User: The target is a bacterial DNA methyltransferase.

Target sequence: MKIDIYNTENKYDIIYADPPWAYLWGKGETGGNFCPEKHYKTMEISEICALGDTIKKIRTKNCALFIWTTMPCLKDVFSVIEAWGFKYKTCAFTWIKTRKDGQPLAGMGSYTKANAELCLLAMRGHIKSVDKTVPQVLMHPRLGHSVKPDEIMRRIEKLFGDNTKRIELFARQQVDGWDCWGNEI

Starting minibinder sequence: SMKKRVEEVMKEMKAMFKDFMKKLGEPNDQFQKFVDLLKKNGMIVDQDAMDALQDLFEYIEENKKEQGTKKVKEEAEKKLKEFLKELAKVYQ

Here is the predicted structure of the unmutated complex.
């Protein structure tokens, strides 16, 4: 169900987020930043962190946060986890991006050729897993439009059970068994 | 104006890409040149634009042996247009 997280009494045991990270290249290096009006589809780190007040109102006492990051944004994701009032636990899932033939993408990058993304697990309180067979690594092709593989949501359900109340933040689609919130939905 | 400056960056990227394809250049090197140009100009790039940029150069990398063919050049040009469309959306 599509939810207005600013005006809901719903509480969630599982929060799953793919924040709209921006690749901001600031004015410090080039003598100018194109500081656009409020037309762009990204959020600065401070804006993402500021959602923490709302997130704390919709989470249960014992809540798991699953949050995506790219490798360049890895430092920033920890600031978001802290601002949202969670404690980092581990990297729950690693998406290895593949070609159609199942082999890893070559990747692109200034150093190593990047071909993976991470989904980190953080917690408030303690939520007990009910399945010990859920794997970390997902081999899956890119889906375009920053879409993450739905398999991760199925794995989260398996890990913590079907009786958890679950929401996707910054959703680009509605998935059965999950409430959703986001500008792209 | 900001839109004019964005259009100038996009025009430069088109020119760089044409030369890259003519010279059968290395995809990751050209990807880095695009990233460097975006950084130099302080451009804001969202994940959709970055995904489109990666799609372009991953396609060329997977088809590197045929990079000079009409088929690969036409598909690469289509993917370049898709990237430029996504890049421009931030400034609409």
């Amino acid at each position: 169900m599509k939810i207005d997280i600013y005006n809901t009494e719903n509480k969630y045991d599982i929060i799953y987020a793919d924040p709209p990270w921006a690749y901001l290249w600031g004015k410090g290096e080039t003598g100018g930043n194109f500081c656009p009006e409020k037309h762009y589809k990204t959020m600065e780190i401070s804006e993402i962190c500021a959602l923490g007040d709302t997130i704390k109102k919709i989470r249960t006492k014992n809540c798991a946060l699953f949050i995506w990051t790219t490798m360049p944004c890895l430092k920033d994701v920890f600031s978001v986890i802290e601002a949202w009032g969670f404690k980092y636990k581990t990297c729950a899932f690693t998406w290895i991006k593949t070609r159609k033939d199942g082999q890893p993408l070559a990747g692109m990058g200034s150093y190593t050729k990047a071909n993976a993304e991470l989904c980190l697990l953080a917690m408030r309180g303690h939520i007990k897993s009910v399945d010990k067979t859920v794997p970390q690594v997902l081999m899956h092709p890119r889906l375009g439009h920053s879409v993450k593989p739905d398999e991760i949501m199925r794995r989260i359900e398996k890990l913590f059970g079907d009786n958890t109340k679950r929401i996707e933040l910054f959703a680009r689609q509605q998935v059965d068994g999950w409430d959703c919130w986001g500008n792209e939905i | 104006s900001m839109k004019k400056r964005v259009e100038e960056v996009m025009k430069e990227m088109k020119a760089m890409f044409k030369d890259f394809m003519k010279k059968l250049g290395e995809p990751n090197d050209q990807f880095q040149k695009f990233v460097d140009l975006l950084k130099k100009n302080g451009m804001i790039v969202d994940q959709d634009a970055m995904d489109a940029l990666q799609d372009l150069f991953e396609y060329i990398e997977e088809n590197k042996k045929e990079q000079g063919t009409k088929k690969v050049k036409e598909e690469a040009e289509k993917k370049l247009k898709e990237f430029l469309k996504e890049l421009a959306k931030v400034y609409q």

Reply: Every gain, loss or neutral effect described here, like every structure, is a computational estimate rather than a measurement.

User: What happens when the binder changes N to I at position 28 and E to V at position 62?

Reply: N28, in helix 2, rests against target M108 and K113 and hydrogen-bonds to the G109 backbone. E62, in helix 3, touches target R99. The mutant is predicted to be strongly deleterious. No reliable bound arrangement emerges. Isoleucine cannot make asparagine's side-chain hydrogen bond, which may matter, but either edit could be responsible.

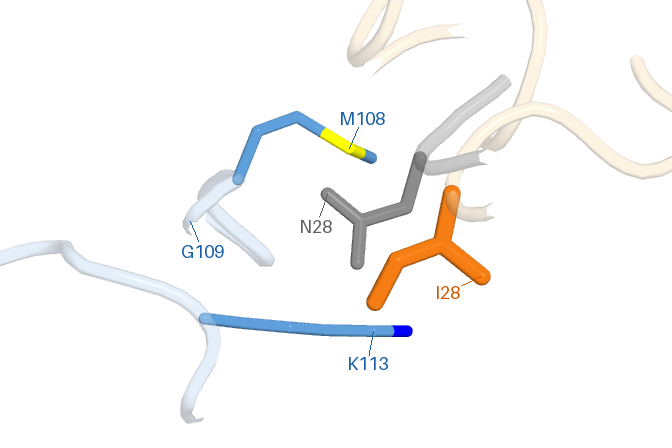
N to I at position 28 near target M108, G109 and K113, with the old side chain gray, the new one orange and target residues blue. Throughout, dashed lines are the polar contacts of just the one model drawn; the description keeps to bonds found in a majority of the models.

User: What about R to V at position 5 with N to T at position 41?

Reply: R5, in helix 1, lies against target F34, while N41, in helix 2, grazes target T30 and F34. The pair is predicted to be neutral, so the starting design remains the current lead. V5 still meets F34, suggesting that a small hydrophobic group can serve there, and binder D46 gains a salt bridge to target K41.

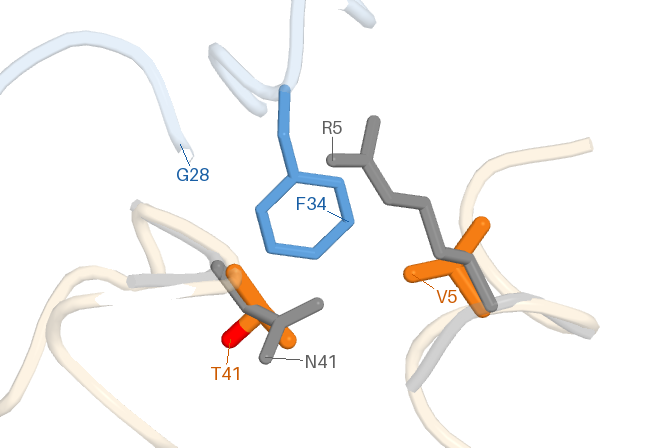
R to V at position 5 and N to T at position 41, near target G28 and F34.

User: And R to K at position 5 alone?

Reply: Replacing the arginine beside target F34 with lysine is predicted to be tolerated, without benefit. K5 makes no lasting target contact, so this interaction probably contributes little.

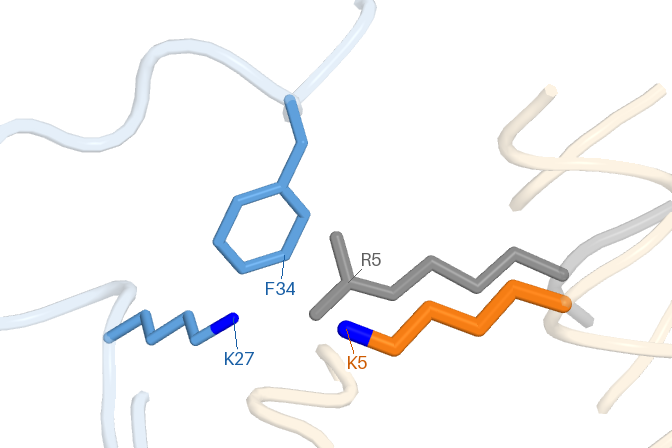
R to K at position 5, near target K27 and F34.

User: How does N to Q at position 28 fare with F to W at position 57?

Reply: N28 bonds to the target's G109 backbone, and both it and F57, in helix 3, touch target M108. This mutant is predicted to bind worse than the current lead. W57 stays on M108, but Q28 only brushes target K113. The longer amide may be misplaced for the backbone bond, although the larger ring could also contribute.

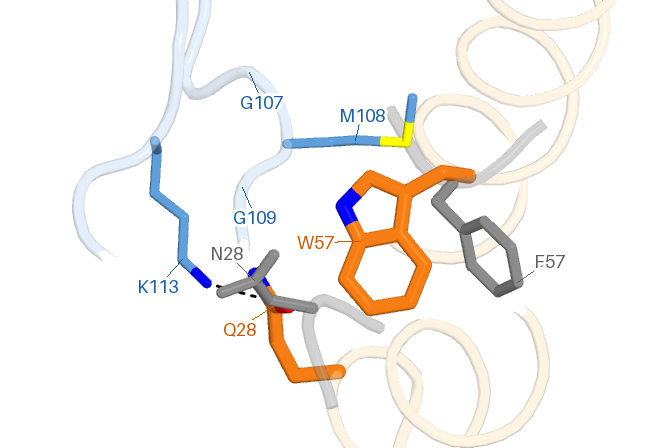
N to Q at position 28 and F to W at position 57, near target M108, G109 and K113.

User: What about K to Y at position 39 and D to P at position 48?

Reply: K39, in helix 2, leans on target W25. D48, in helix 3, touches target H145, hydrogen-bonds to S146 and forms a salt bridge with R172. The edits are predicted to impair binding. Y39 meets target W25 and G26, but P48 hardly reaches S146 or R172, and binder D51 loses its bond to the S146 backbone. Disruption of this polar network is a plausible cause, though the edits are not separated.

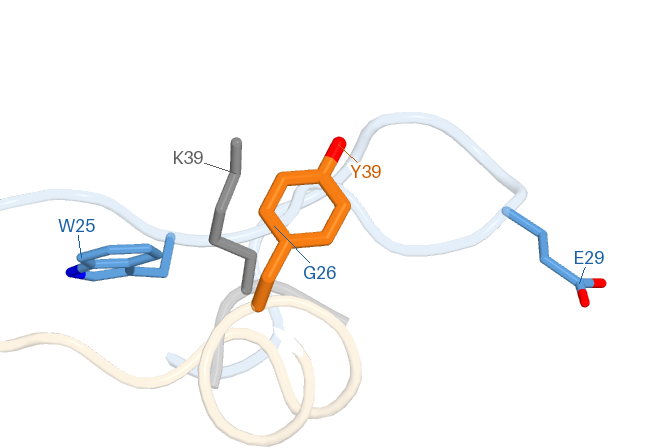
K to Y at position 39, near target W25, G26 and E29.

User: And N to D at position 41 with I to Y at position 44?

Reply: N41 skims target T30 and F34, while I44, on the binder's strand, sits against target P36 and Y40. The combination is predicted to be damaging. D41 stays peripheral. Y44 keeps P36, leaves Y40 and reaches target L24, K27 and T42, hydrogen-bonding to the last. These contacts do not readily explain the decline.

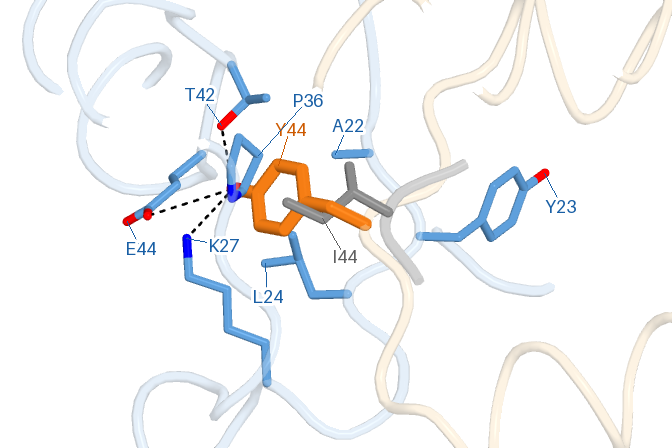
I to Y at position 44, near target L24, K27, P36 and T42.

User: What comes of F to E at position 31 and Q to L at position 32?

Reply: Both are in helix 2, where F31 contacts target M108 and Q32 hydrogen-bonds to target S110 and the G109 backbone. The mutant is predicted to bind far worse, and its placement on the target is uncertain. Putting a charge against the nonpolar methionine is probably costly, but leucine's share is unknown.

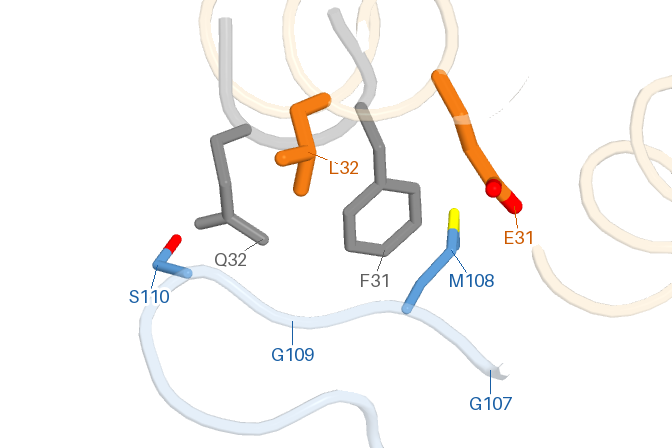
F to E at position 31 and Q to L at position 32, near target M108, G109 and S110.

User: What does V to I at position 45 do?

Reply: V45, on the strand, pairs its backbone with that of target Y23 and touches W25. The edit is predicted to be neutral. I45 preserves both interactions and adds packing against Y23. Both residues are beta-branched and suit a strand, which likely makes them interchangeable here.

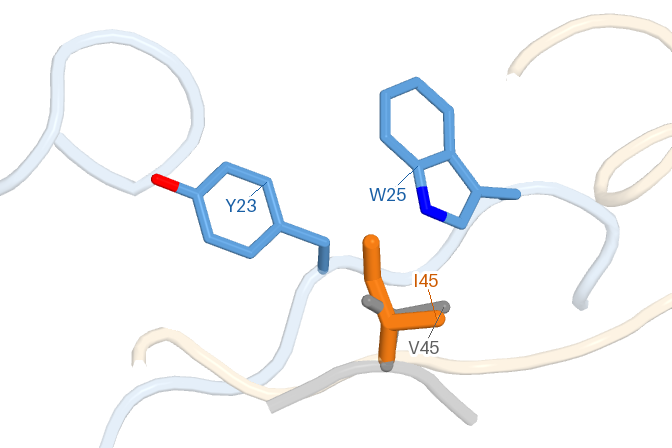
V to I at position 45, near target Y23 and W25.

User: How about N to E at position 41 with E to M at position 58?

Reply: N41 lightly contacts target T30 and F34. E58, in helix 3, lies along target L105 and G107 and hydrogen-bonds to the G107 backbone. The pair is predicted to be deleterious. E41 has no stable partner, while M58 retains the packing and reaches target R142 but lacks the hydrogen bond. Losing the carboxylate at 58 may be the cost.

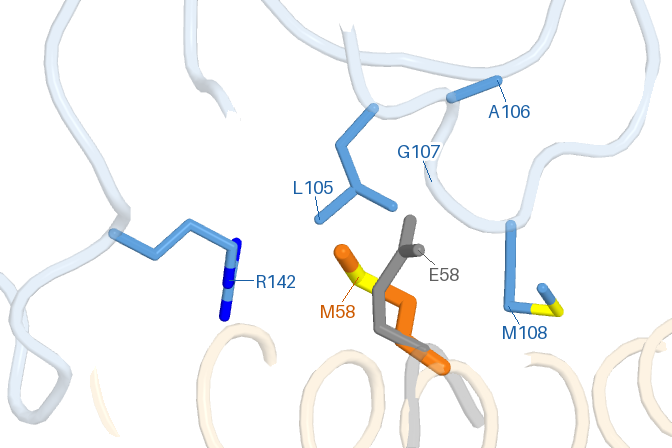
E to M at position 58, near target L105, G107 and R142.

User: And R to L at position 5 with E to K at position 58?

Reply: R5 touches target F34, and E58 meets target L105 and G107. These edits are predicted to impair binding severely, leaving no dependable model of the complex. Since other replacements at position 5 are tolerated, the charge reversal at 58 is the likelier cause.

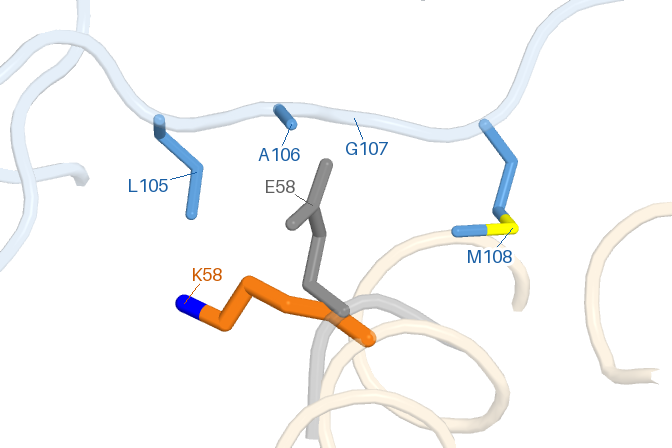
E to K at position 58, near target L105, A106, G107 and M108.

User: What about K to G at position 40?

Reply: K40, in helix 2, hydrogen-bonds through its backbone to target T30. The edit is predicted to leave binding about the same, and the starting design is still the current lead. G40 has no persistent target contact, suggesting that the T30 bond is dispensable.

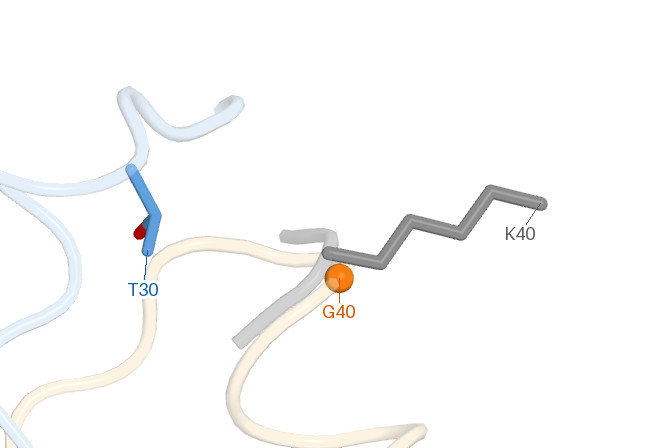
K to G at position 40, near target T30.

User: What happens with Q to V at position 32 and D to S at position 46?

Reply: Q32 hydrogen-bonds to target G109 and S110, while D46, on the strand, grazes target W21, Y23, K41 and T42. The mutant is predicted to bind better and becomes the current lead, with both edits carried forward. V32 rests on S110 without the hydrogen bonds, and S46 only brushes target W21, A22 and Y23. The contacts offer no clear explanation. A small neutral residue may be easier to shield from water than aspartate, but neither edit can be credited alone.

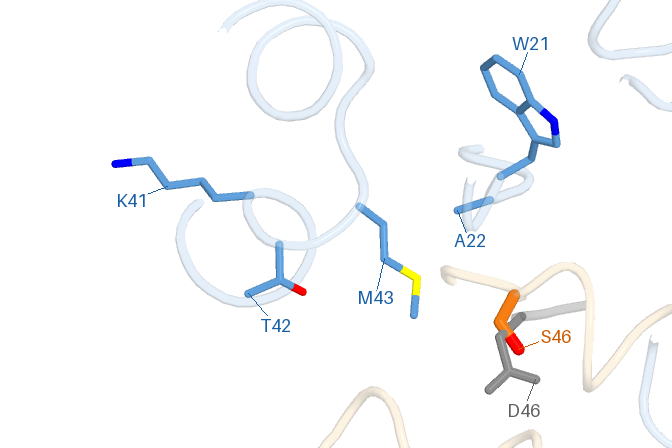
D to S at position 46, near target W21, A22, K41 and T42.

User: How do L to M at position 38 and M to I at position 43 compare with that?

Reply: L38, in helix 2, contacts target W25, and the binder's loop residue M43 contacts target F34. The pair is predicted to be neutral and is not kept. M38 only skims W25, and I43 leaves F34 for faint contact with target Y23 and W25. Binder E58 trades its G107 hydrogen bond for a salt bridge to target R142, which may offset the looser packing.

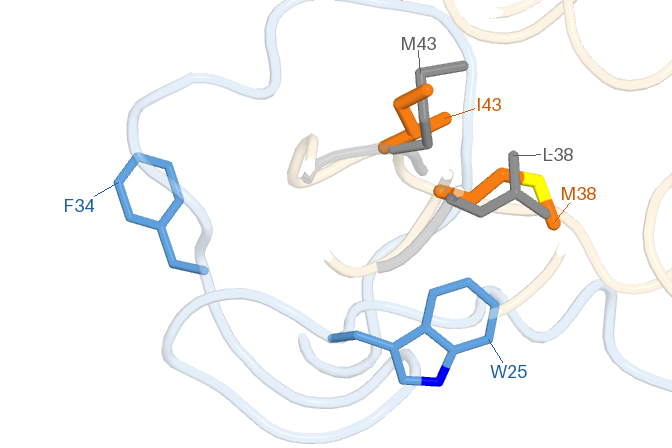
L to M at position 38 and M to I at position 43, near target W25 and F34.

User: What about D to E at position 55?

Reply: D55, in helix 3, scarcely reaches target R142. The edit is predicted to be beneficial and joins the current lead. E55 lies against R142 and forms a salt bridge with it, probably thanks to its extra methylene. Binder E58 also pairs with R142, giving up its bond to target G107, and binder D51 and A52 settle against target H145.

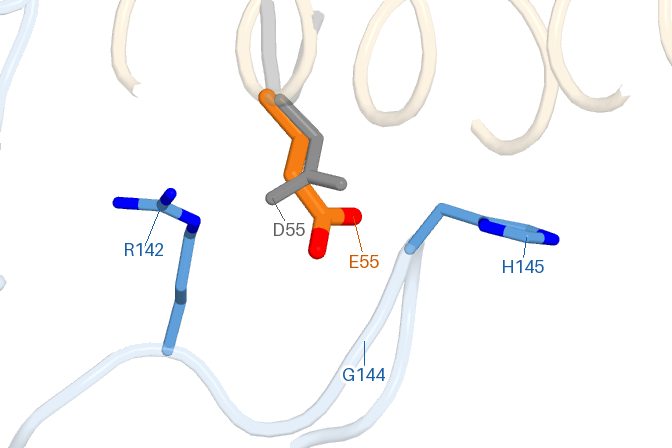
D to E at position 55, near target R142, G144 and H145.

User: And K to Y at position 39 with E to Y at position 58?

Reply: K39 rests on target W25, while E58 now touches target L105 and pairs with R142. The mutant is predicted to bind worse than the current lead. Y39 keeps W25, and Y58 contacts L105 and R142 but cannot form a salt bridge. The missing charge is a likely reason, although Y39, also present in an earlier deleterious pair, may contribute.

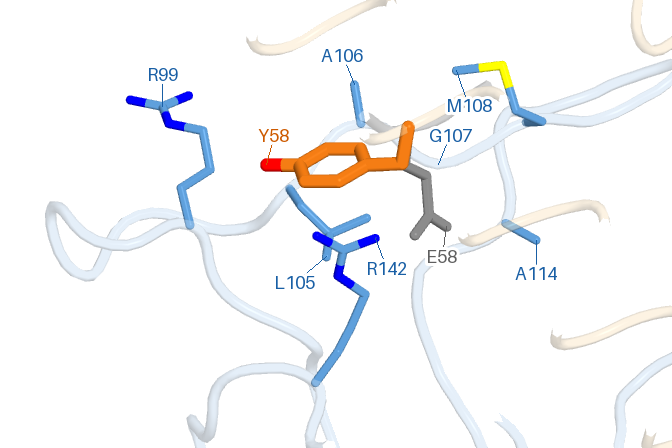
E to Y at position 58, near target L105, G107 and R142.

User: What do Q to K at position 47 and Q to D at position 54 do?

Reply: Both lie in helix 3. Q47 shares a backbone hydrogen bond with target W21 and nestles against W21 and T70, while Q54 bonds to the target's M108 backbone. The edits are predicted to be tolerated, leaving the current lead unchanged. K47 keeps its position's contacts and adds a salt bridge to target D18, but sits near the target's positive K148 and R172. D54 loses the backbone bond. These gains and costs may cancel.

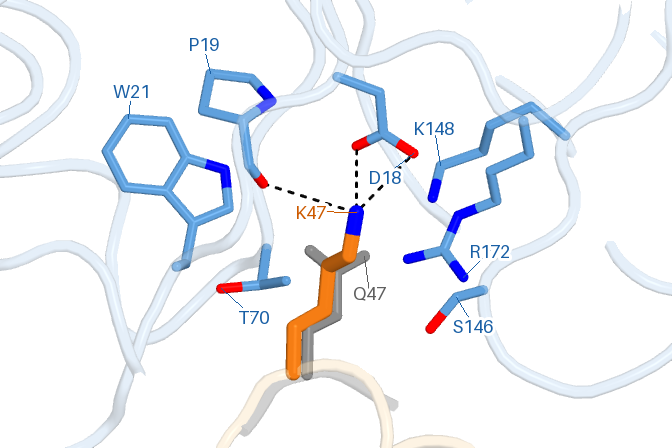
Q to K at position 47, near target D18, W21, T70, K148 and R172.

User: How about E to Y at position 55 with E to F at position 82?

Reply: E55 forms a salt bridge with target R142, and E82, in helix 4, has no consistent target contact. The combination is predicted to be advantageous, and both edits enter the current lead. Y55 spreads across target R142, G144 and H145. F82 also meets H145, which binder D48, D51 and A52 no longer press against. Aromatic coverage of this loop may outweigh the lost salt bridge, though each ring's contribution is unresolved.

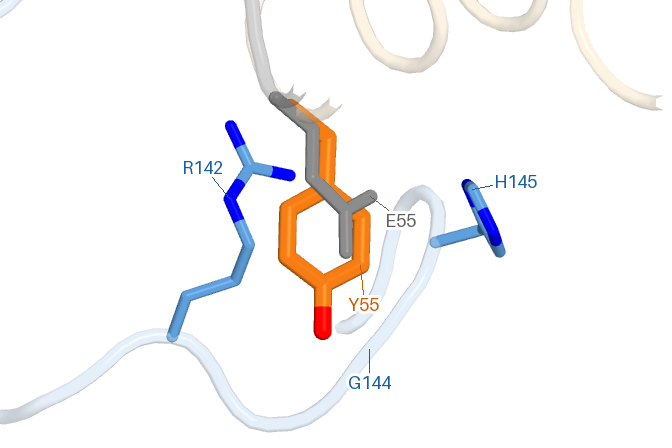
E to Y at position 55, near target R142, G144 and H145.

User: And E to Q at position 58?

Reply: E58 touches target L105 and is salt-bridged to R142. The edit is predicted to impair binding. Q58 contacts target L105 and G107 and hydrogen-bonds to R142, but the salt bridge disappears, as does the one from binder D51. Because glutamine is nearly the same size as glutamate, this points to the negative charge, consistent with the methionine, lysine and tyrosine mutants.

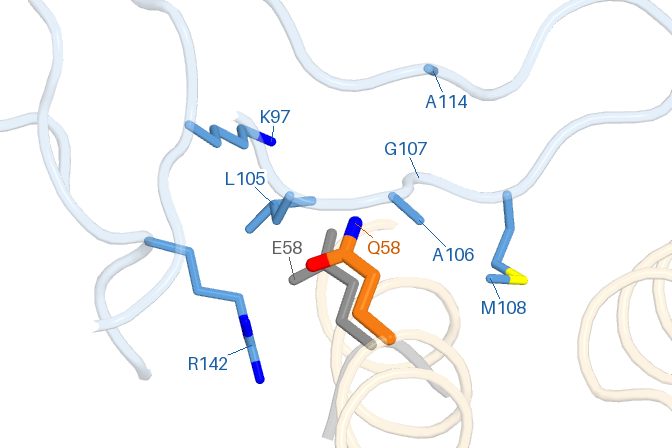
E to Q at position 58, near target L105, G107 and R142.

User: Which design is best overall, and what does this target want from a binder?

Reply: The best design carries Q to V at position 32, D to S at position 46, D to Y at position 55 (by way of E) and E to F at position 82. It is predicted to bind far better than the start, with a confidently modelled interface.

Final sequence: SMKKRVEEVMKEMKAMFKDFMKKLGEPNDQFVKFVDLLKKNGMIVSQDAMDALQYLFEYIEENKKEQGTKKVKEEAEKKLKFFLKELAKVYQ

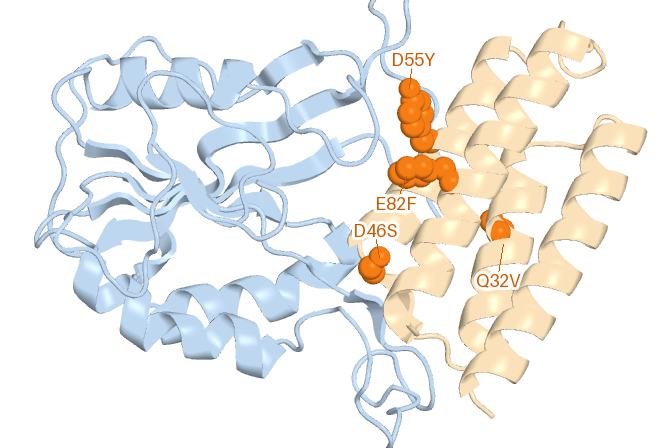
The final complex, with the target pale blue, the binder pale orange and side chains that differ from the start as orange spheres.

The predictions favor acidic residues in binder helix 3: D48 for target S146 and R172, and D51 and E58 for target R142. The evidence is clearest for E58. Nearby, glutamate is preferred to aspartate at binder position 55, and the aromatic pair Y55 and F82, covering target H145, is better still.

Around target M108, they favor hydrophobic rings at binder F31 and F57, with the short amide of N28 bonding to the target's G109 backbone. On the binder's strand, valine or isoleucine at 45 pairs with target Y23, and I44 sits against target Y40. The small, uncharged V32 and S46 are favored together. Binder positions 5, 38, 40, 43, 47 and 54 accept at least some replacements.

The predictions argue against removing the negative charge at binder position 58. Less certainly, because the edits come in pairs, they also disfavor a positive charge there, replacing N28, an acid at 31, proline at 48 and tyrosine at 39 or 44.